The nanobody covered a mostly nonpolar patch on ribosome-binding factor A from an unclassified Candidatus Omnitrophota bacterium, where the end of a helix ran into a loop. Every structure and binding effect described here was calculated, not measured.

Target sequence: MSRLERVAQQLKREISKILLSEVQDPRIGFLTVTNVKVSPDLRVAKVYYTILGDEKLRESTQEGLESATRYIRRLVAHRMKIKFIPEIRFYFDSELTRRLKVDKILDELRDETMEFDKEEDSSEQ

Starting nanobody: QVQLQESGGGLVQPGGSLRLSCAASGSTSGINAMGWYRQAPGKQRELVAAIKGRTSTYYADSVKGRFTISRDNAKNTVYLQMNSLKPEDTAVYYCTARDAERFRNYWGQGTQVTVSS

Here is the predicted structure of the unmutated complex.
């Protein structure tokens, strides 16, 4: 696994935990991080997410994520213990939502909404 | 394993009230958020109300001021008090819970709410 891939996977795990456990907005408690892409120079992390709901919910969730970005970045820095944390940018994953039928997306959200290695999940509080 | 059991749905006249309950059972220690989605025929499922912890709440604009979500953490139960019901509130209401330790959502089977005109 490349350095970029390792950083992206670790960021995906840590950002998902922070969004679920540290951010007060209950809408964020139901979103799913679908992918993290890190720029080659490690300066920017694009965080893709989905949430079940209408356009109003998606827009308000995006606004909440943007207003919380500095707080989230600070928590990532603390939890990953790295000197240089990429800038974090959130994007609604419209391509994934559009490609998947509503029924399939709903089933994935019901059964397993996080794309973490299950053994990795047991190592975090 | 978490199971969610909804109750309190039914038929009610416009302007009436209903109180939905959802009890979580099983391995519930990691549940940190609970909420209600609804789906009317031919429409997308929408988040109606959610609660995280004891007091952090969200309401869809269409229900603000009429619906109140609350949670009894000792019983792992979430409630939705629905007042001033309108025909537009007719839907199947689904309870959901998020387990932050396992990164999983759980869903109830749904309970029908019908507001007759």
């Amino acid at each position: 696994m490349s350095r970029l891939e390792r950083v992206a996977q670790q960021l995906k795990r840590e950002i998902s935990k922070i969004l679920l456990s540290e951010v007060q907005d209950p809408r964020i408690g139901f979103l799913t991080v679908t992918n993290v892409k890190v720029s080659p120079d490690l300066r920017v992390a694009k965080v893709y997410y989905t949430i079940l709901g209408d356009e109003k919910l998606r827009e308000s969730t995006q606004e909440g994520l943007e207003s919380a970005t500095r707080y989230i970045r600070r928590l990532v820095a603390h939890r990953m213990k790295i000197k240089f944390i990429p800038e974090i940018r959130f994007y609604f994953d419209s391509e994934l939502t559009r490609r998947l039928k509503v029924d399939k997306i709903l089933d994935e959200l019901r059964d397993e909404t996080m794309e973490f290695d299950k053994e990795e999940d047991s190592s975090e509080q | 394993q978490v199971q969610l059991q909804e109750s309190g749905g039914g038929l009610v006249q416009p302007g009436g009230s209903l109180r939905l309950s959802c009890a979580a059972s099983g391995s519930t220690s990691g549940i940190n958020a609970m909420g209600w989605y609804r789906q009317a025929p031919g429409k997308q499922r929408e988040l109606v109300a959610a609660i995280k912890g004891r007091t952090s709440t969200y309401y869809a604009d269409s229900v603000k001021g009429r619906f109140t979500i609350s949670r009894d953490n000792a019983k792992n139960t979430v409630y939705l008090q629905m007042n001033s019901l309108k025909p537009e509130d007719t839907a199947v209401y689904y309870c959901t819970a998020r387990d932050a330790e396992r990164f999983r959502n759980y869903w109830g089977q749904g309970t029908q709410v019908t507001v007759s005109s």

Residues are numbered sequentially along each chain, not by an antibody scheme. The target's helix presented Ser16, Lys17 and Leu20 to CDR3, and its loop from Val23 to Phe30 lay mainly against CDR1 and CDR2. Further along, target Leu52 and Leu57 met the nanobody's framework. This starting design was the first incumbent, the best design so far, on which each variant was built and against which it was judged.

## Variant 1: Arg98Tyr, Phe103Tyr, Asn105Asp

All three substitutions fell in CDR3. Arg98 had rested on target Leu20 and Phe30, Phe103 on target Ser16, Lys17 and Leu20, and Asn105 had grazed target Phe30 and Thr113. Predicted binding was greatly reduced. The variant had no reliable placement on the target, so there were no new contacts to interpret.

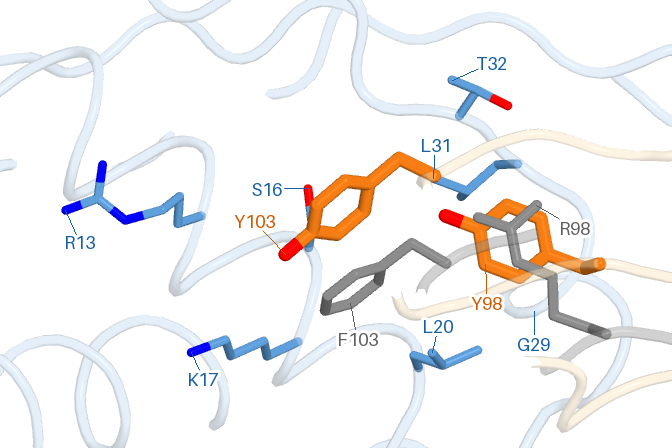
Arg98Tyr and Phe103Tyr near target Ser16, Lys17 and Leu20, with old side chains in gray, new ones in orange and target residues in blue. Throughout, dashed lines are the polar contacts of just the one model drawn; the text goes by what most predictions agree on, which may be fewer bonds.

## Variant 2: Tyr58Arg, Arg98Phe

Tyr58 in CDR2 had lain against target Arg27, and Arg98 against target Leu20 and Phe30. The pair was predicted to destabilize the complex severely, and no convincing pose emerged. An arginine beside the target's Arg27 might be repelled, but its effect could not be separated from the change at 98.

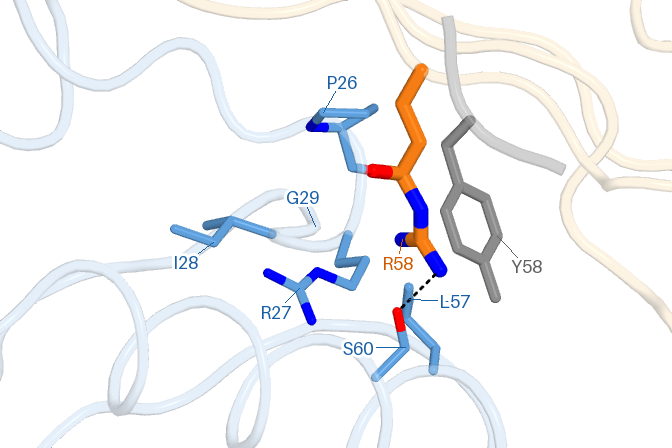
Tyr58Arg beside target Pro26, Arg27 and Leu57.

## Variant 3: Ser56Trp, Thr57Ile

These small polar CDR2 residues had only brushed the target, Ser56 at Gln24 and Pro26, and Thr57 at Pro26. The variant was expected to be a much weaker binder. Its position was uncertain; perhaps the edge of the loop had no room for the added bulk.

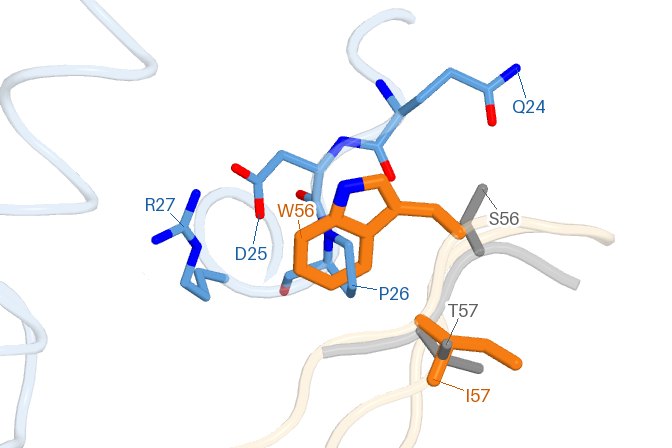
Ser56Trp and Thr57Ile, overlaid on the incumbent's pose, near target Gln24 and Pro26.

## Variant 4: Thr96Ala, Arg98Glu

Both CDR3 residues had leaned on target Phe30, with Arg98 also reaching target Leu20. Replacing them was predicted to be very harmful, and the model settled on no clear arrangement. Trimming one side chain and putting an acid at the other plausibly left these hydrophobic residues poorly covered.

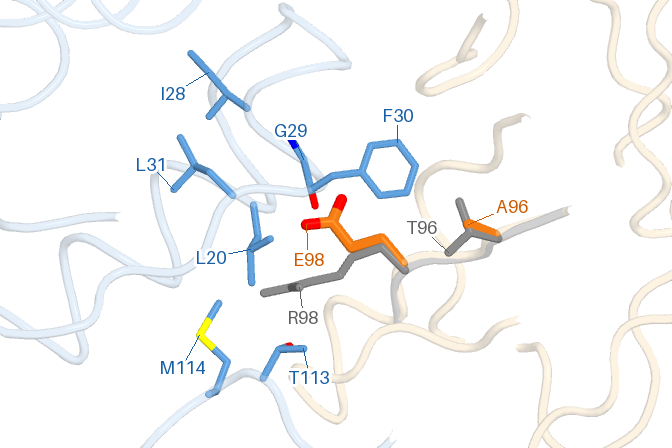
Thr96Ala and Arg98Glu, overlaid on the incumbent's pose, near target Leu20 and Phe30.

## Variant 5: Ile51Asp, Arg98Phe, Phe103Asn

Ile51 in CDR2 had scarcely reached target Pro26, while Arg98 and Phe103 shared target Leu20 and extended to Phe30 and the helix, respectively. Predicted binding fell sharply, with no trustworthy pose. Ile51 usually points into a nanobody's core, so an aspartate there may have disturbed the fold, though either CDR3 change could have contributed.

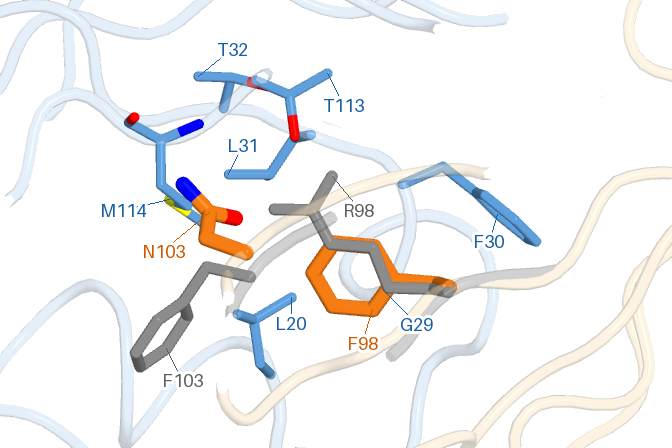
Arg98Phe and Phe103Asn, overlaid on the incumbent's pose, near target Leu20 and Phe30.

## Variant 6: Lys52Val, Arg98Ile, Asn105Leu

Lys52 in CDR2 had hydrogen-bonded to the backbone of target Leu19, Leu20 and Val23 and lain along Gln24 and Pro26. Arg98 had covered target Leu20 and Phe30, and Asn105 had been peripheral. The substitutions were predicted to destabilize the complex strongly, and the binder could not be placed with confidence. Backbone carbonyls left free at the end of a helix suit a lysine's amino group, and valine has no such donor, which probably explained part of the loss.

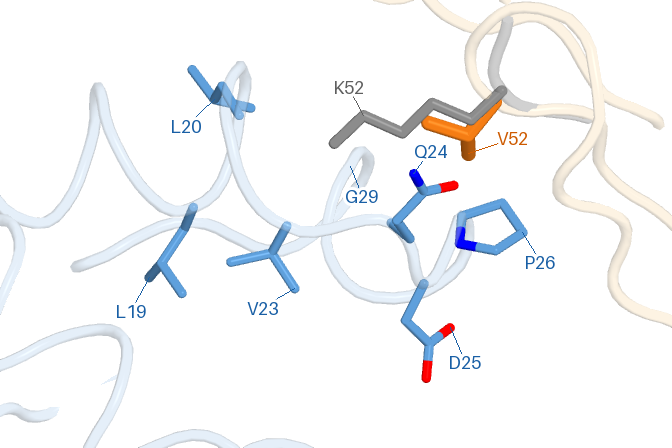
Lys52Val, overlaid on the incumbent's pose, near target Leu19, Leu20 and Val23.

## Variant 7: Ala33Leu, Ala100Arg

Ala33 in CDR1 had touched target Phe30, and Ala100 in CDR3 had touched target Leu20. This variant was expected to be a much stronger binder and became the incumbent.

Leu33 spread across target Pro26, Gly29 and Phe30, whereas Arg100 only skimmed Leu20 and Ser21. Binder Leu47 also reached target Phe30, and Arg98 gained hydrogen bonds to the backbone of target Gly29 and Phe30, although binder Asn32 lost its bond to target Leu20. Leucine probably filled space beside the loop that alanine had left empty, but neither substitution was tested alone.

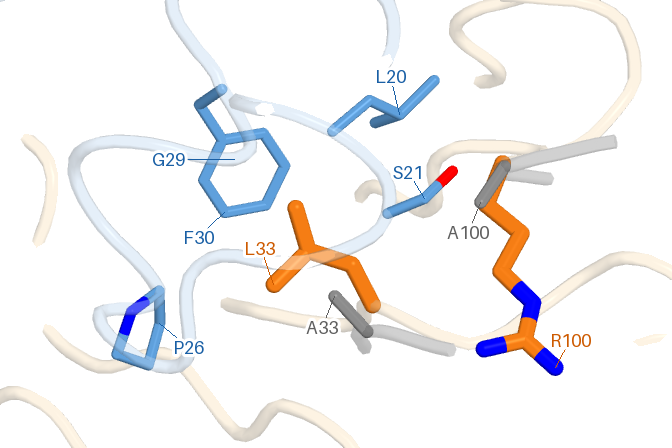
Ala33Leu and Ala100Arg near target Leu20, Ser21, Pro26, Gly29 and Phe30.

## Variant 8: Lys52Leu, Arg98Leu

In the new incumbent, Lys52 bonded to the backbone of target Leu20 and Val23. Arg98, besides covering target Leu20 and Phe30, bonded to the backbone from Gly29 to Leu31 and to Thr32. The two leucines were predicted to be highly harmful, and gave no dependable pose. They kept the greasy character of the original side chains' stems but removed the donor tips, a likely cause.

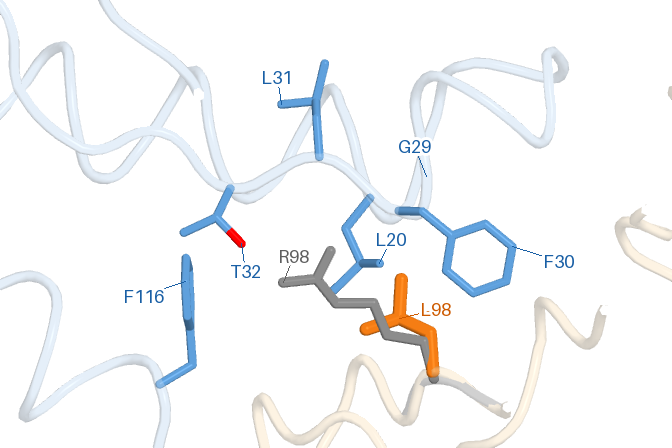
Arg98Leu, overlaid on the incumbent's pose, near target Leu20, Phe30, Leu31 and Thr32.

## Variant 9: Thr57Tyr, Arg98Asn

Thr57 had been at the fringe of target Pro26, and Arg98 had spanned target Leu20 and the stretch from Gly29 to Thr32. Predicted binding dropped steeply, and the docking was unresolved. Asparagine is polar but may have been too small to cover Leu20 and Phe30; the larger residue at 57 was another suspect.

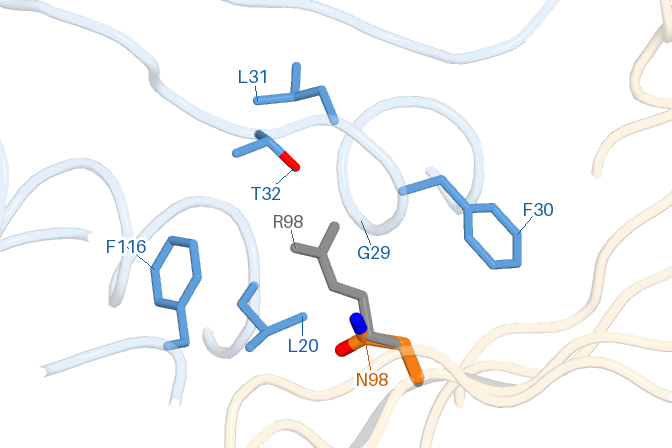
Arg98Asn, overlaid on the incumbent's pose, near target Leu20, Phe30 and Thr32.

## Variant 10: Gly35Glu, Phe103Gly

Gly35 in CDR1 had sat just within reach of target Phe30, and Phe103 against target Ser16, Lys17 and Leu20. A far weaker binder was expected. No pose was credible, but glutamate may have crowded Phe30 with a charge, and glycine may have loosened CDR3.

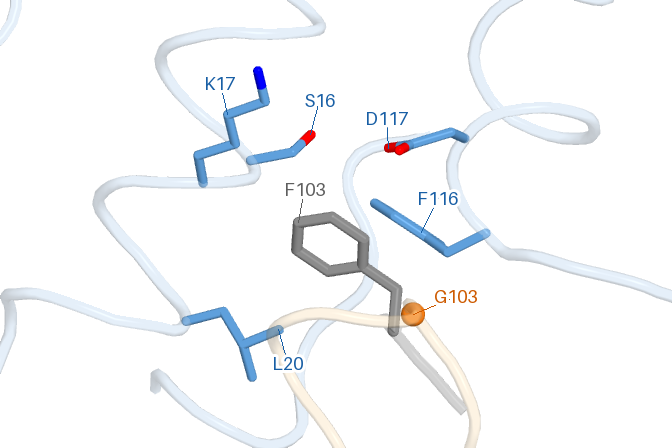
Phe103Gly, overlaid on the incumbent's pose, near target Ser16, Lys17 and Leu20.

## Variant 11: Ser56Asn, Arg102Tyr, Phe103Arg

Ser56 had hydrogen-bonded to target Gln24, Arg102 in CDR3 had made no lasting contact, and Phe103 had lain on the target's helix. Predicted binding was reduced. Asn56 kept the bond to target Gln24 and rested on Pro26, Tyr102 grazed target Glu119, and Arg103 retained only target Ser16. A positive charge near the target's Lys17 may have been unwelcome, though the three changes were not separated.

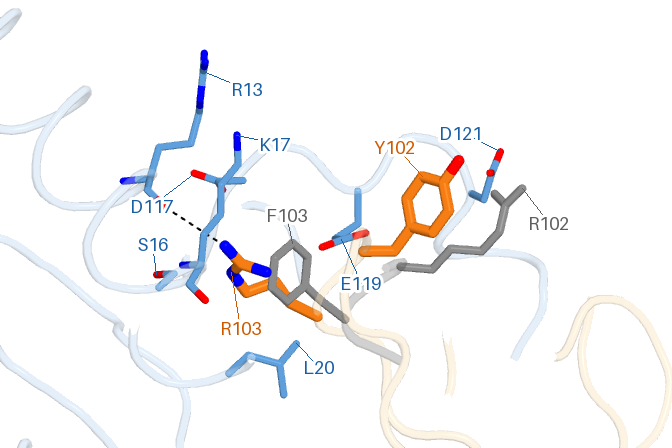
Arg102Tyr and Phe103Arg near target Ser16, Lys17, Leu20 and Glu119.

## Variant 12: Gly30Ser, Ala50His, Phe103Asp

Gly30 in CDR1 had no regular contact, Ala50 in CDR2 lightly touched target Pro26 and Phe30, and Phe103 covered target Ser16, Lys17 and Leu20. Together the substitutions were predicted to stabilize the complex, and all three were carried forward.

His50 hydrogen-bonded to the backbone of target Pro26 and lay against Phe30. Ser30 stayed clear of the target, and Asp103 only brushed its Ser16, Thr32 and Val33. Binder Asn32 recovered its bond to target Leu20, Tyr37 took over from Leu47 on target Phe30, and Leu33 left target Pro26. Lys52 traded a backbone bond at target Leu20 for one at Ile28. His50, offering both a ring and a donor, was the likeliest contributor, though this was not isolated. The ring at 103 was evidently dispensable in this combination.

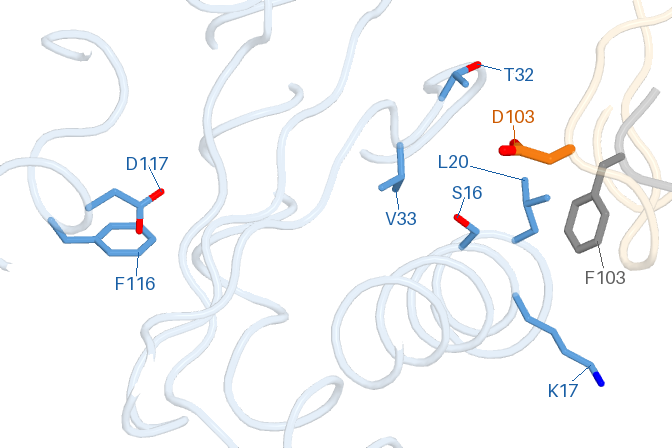
Phe103Asp near target Ser16, Lys17, Thr32 and Val33.

## Variant 13: Thr96Trp, Arg98Leu

Thr96 had touched target Phe30, while Arg98 still covered target Leu20 and Phe30 and bonded to Thr32 and the Leu31 backbone. The pair was predicted to be very harmful, leaving the binding mode undefined. Tryptophan may have been too large for the space beside Phe30, and leucine again removed the polar group at 98.

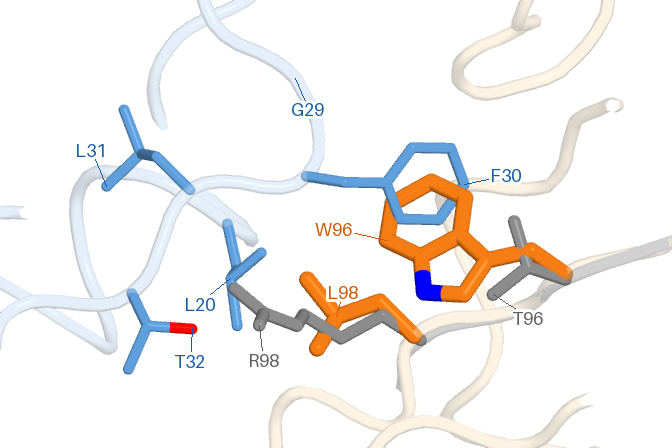
Thr96Trp and Arg98Leu, overlaid on the incumbent's pose, near target Leu20, Phe30 and Leu31.

## Variant 14: Arg98His, Arg100Tyr

Arg98 had made the same contacts with target Leu20, Phe30, Leu31 and Thr32, and Arg100 had rested on target Ser21. Predicted binding was improved, and this variant replaced the incumbent.

His98 kept the packing on target Leu20 and Phe30 without arginine's hydrogen bonds, so those bonds were not indispensable. Tyr100 lay along target Lys17, Leu20 and Ser21, and binder Glu101 formed a salt bridge with target Lys17. Broader coverage of the helix and less positive charge near that lysine could explain the gain. The contacts did not reveal why histidine was accepted when other replacements at 98, always made alongside further substitutions, had fared badly.

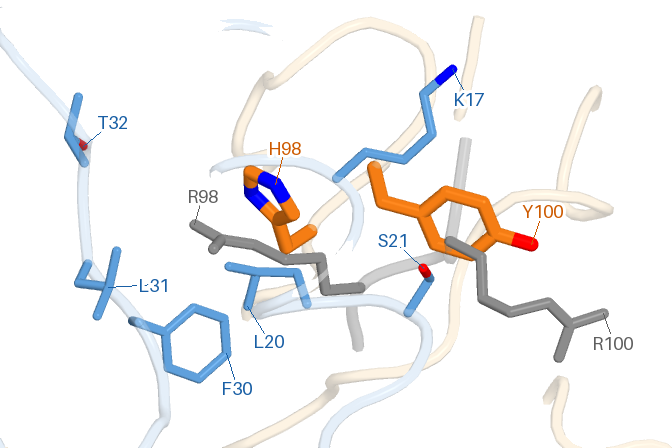
Arg98His and Arg100Tyr near target Lys17, Leu20, Ser21 and Phe30.

## Variant 15: Leu33Thr, Lys52Val

Leu33 had covered target Leu20, Gly29 and Phe30, and Lys52 had bonded to the backbone of target Leu19, Val23 and Ile28. The variant was expected to bind much more weakly.

Thr33 stayed on target Gly29 and Phe30 and bonded to the Gly29 backbone, but no longer reached Leu20. Val52 merely touched target Gln24. Binder Leu47, Tyr58 and Glu101 lost contact with target Leu57, Ser60 and Lys17, respectively, while His50, Ser56 and His98 gained contacts. Losing the lysine's backbone bonds was probably costly, consistent with the other variants at 52.

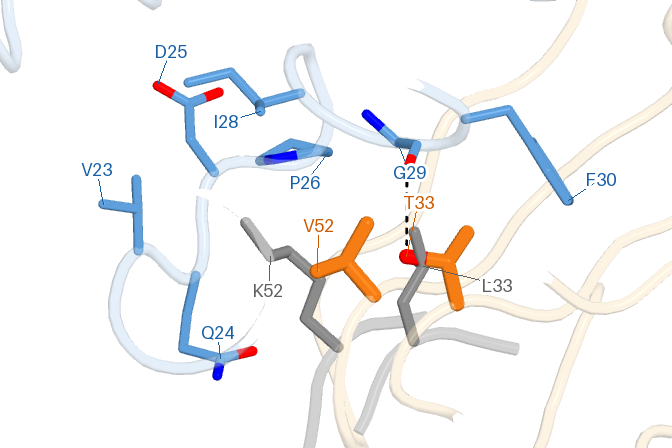
Leu33Thr and Lys52Val near target Val23, Gln24, Ile28, Gly29 and Phe30.

## Variant 16: Leu33Asp, Gly35Lys, Thr57Glu

Leu33 had sat on target Leu20, Gly29 and Phe30, with Gly35 just touching target Phe30 and Thr57 just touching target Pro26. These substitutions were predicted to destabilize the complex greatly, and no firm pose was found. Two charges beside Phe30 would probably be costly to bury.

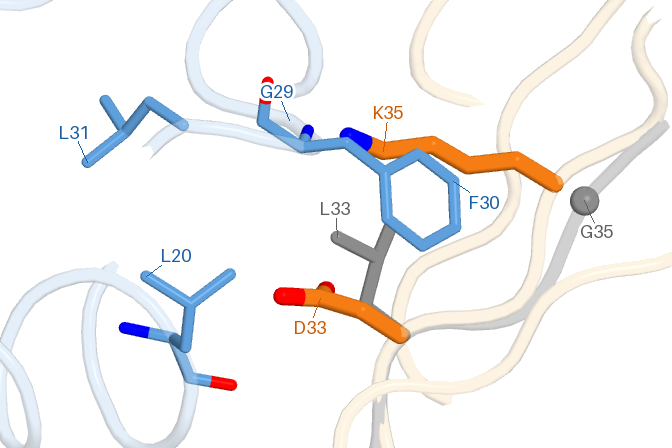
Leu33Asp and Gly35Lys, overlaid on the incumbent's pose, near target Leu20, Gly29 and Phe30.

## The final design and what the target wanted

Variant 14 was the best overall, with a confidently modelled interface and predicted binding greatly improved over the start. It carried Gly30Ser, Ala33Leu, Ala50His, Arg98His, Ala100Tyr and Phe103Asp.

Final nanobody: QVQLQESGGGLVQPGGSLRLSCAASGSTSSINLMGWYRQAPGKQRELVAHIKGRTSTYYADSVKGRFTISRDNAKNTVYLQMNSLKPEDTAVYYCTAHDYERDRNYWGQGTQVTVSS

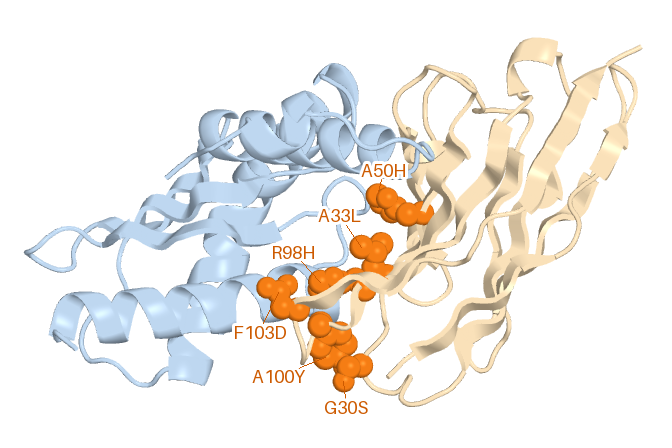
The final complex, with the target in pale blue, the binder in pale orange and side chains that differ from the start as orange spheres.

The predictions favored close, uncharged packing around target Leu20 and Phe30, supplied by binder Leu33, Tyr37, His50, Thr96 and His98. They also favored hydrogen bonds to the target's exposed backbone, notably from binder Lys52, supported by Asn32, His50 and Ser56. On the helix, the preferred design had an aromatic residue at binder position 100 and an acid at 101 facing target Lys17. Binder Tyr58 covered target Pro26 and Arg27, while framework Tyr37, Leu47 and Trp107 covered target Leu52 and Leu57.

The predictions argued against aliphatic replacements for binder Lys52, charges at 33 or 35, bulky residues at 56, 57 or 96, and anything tried at 98 other than arginine or histidine. Because every variant combined substitutions, these preferences remained inferences about individual positions.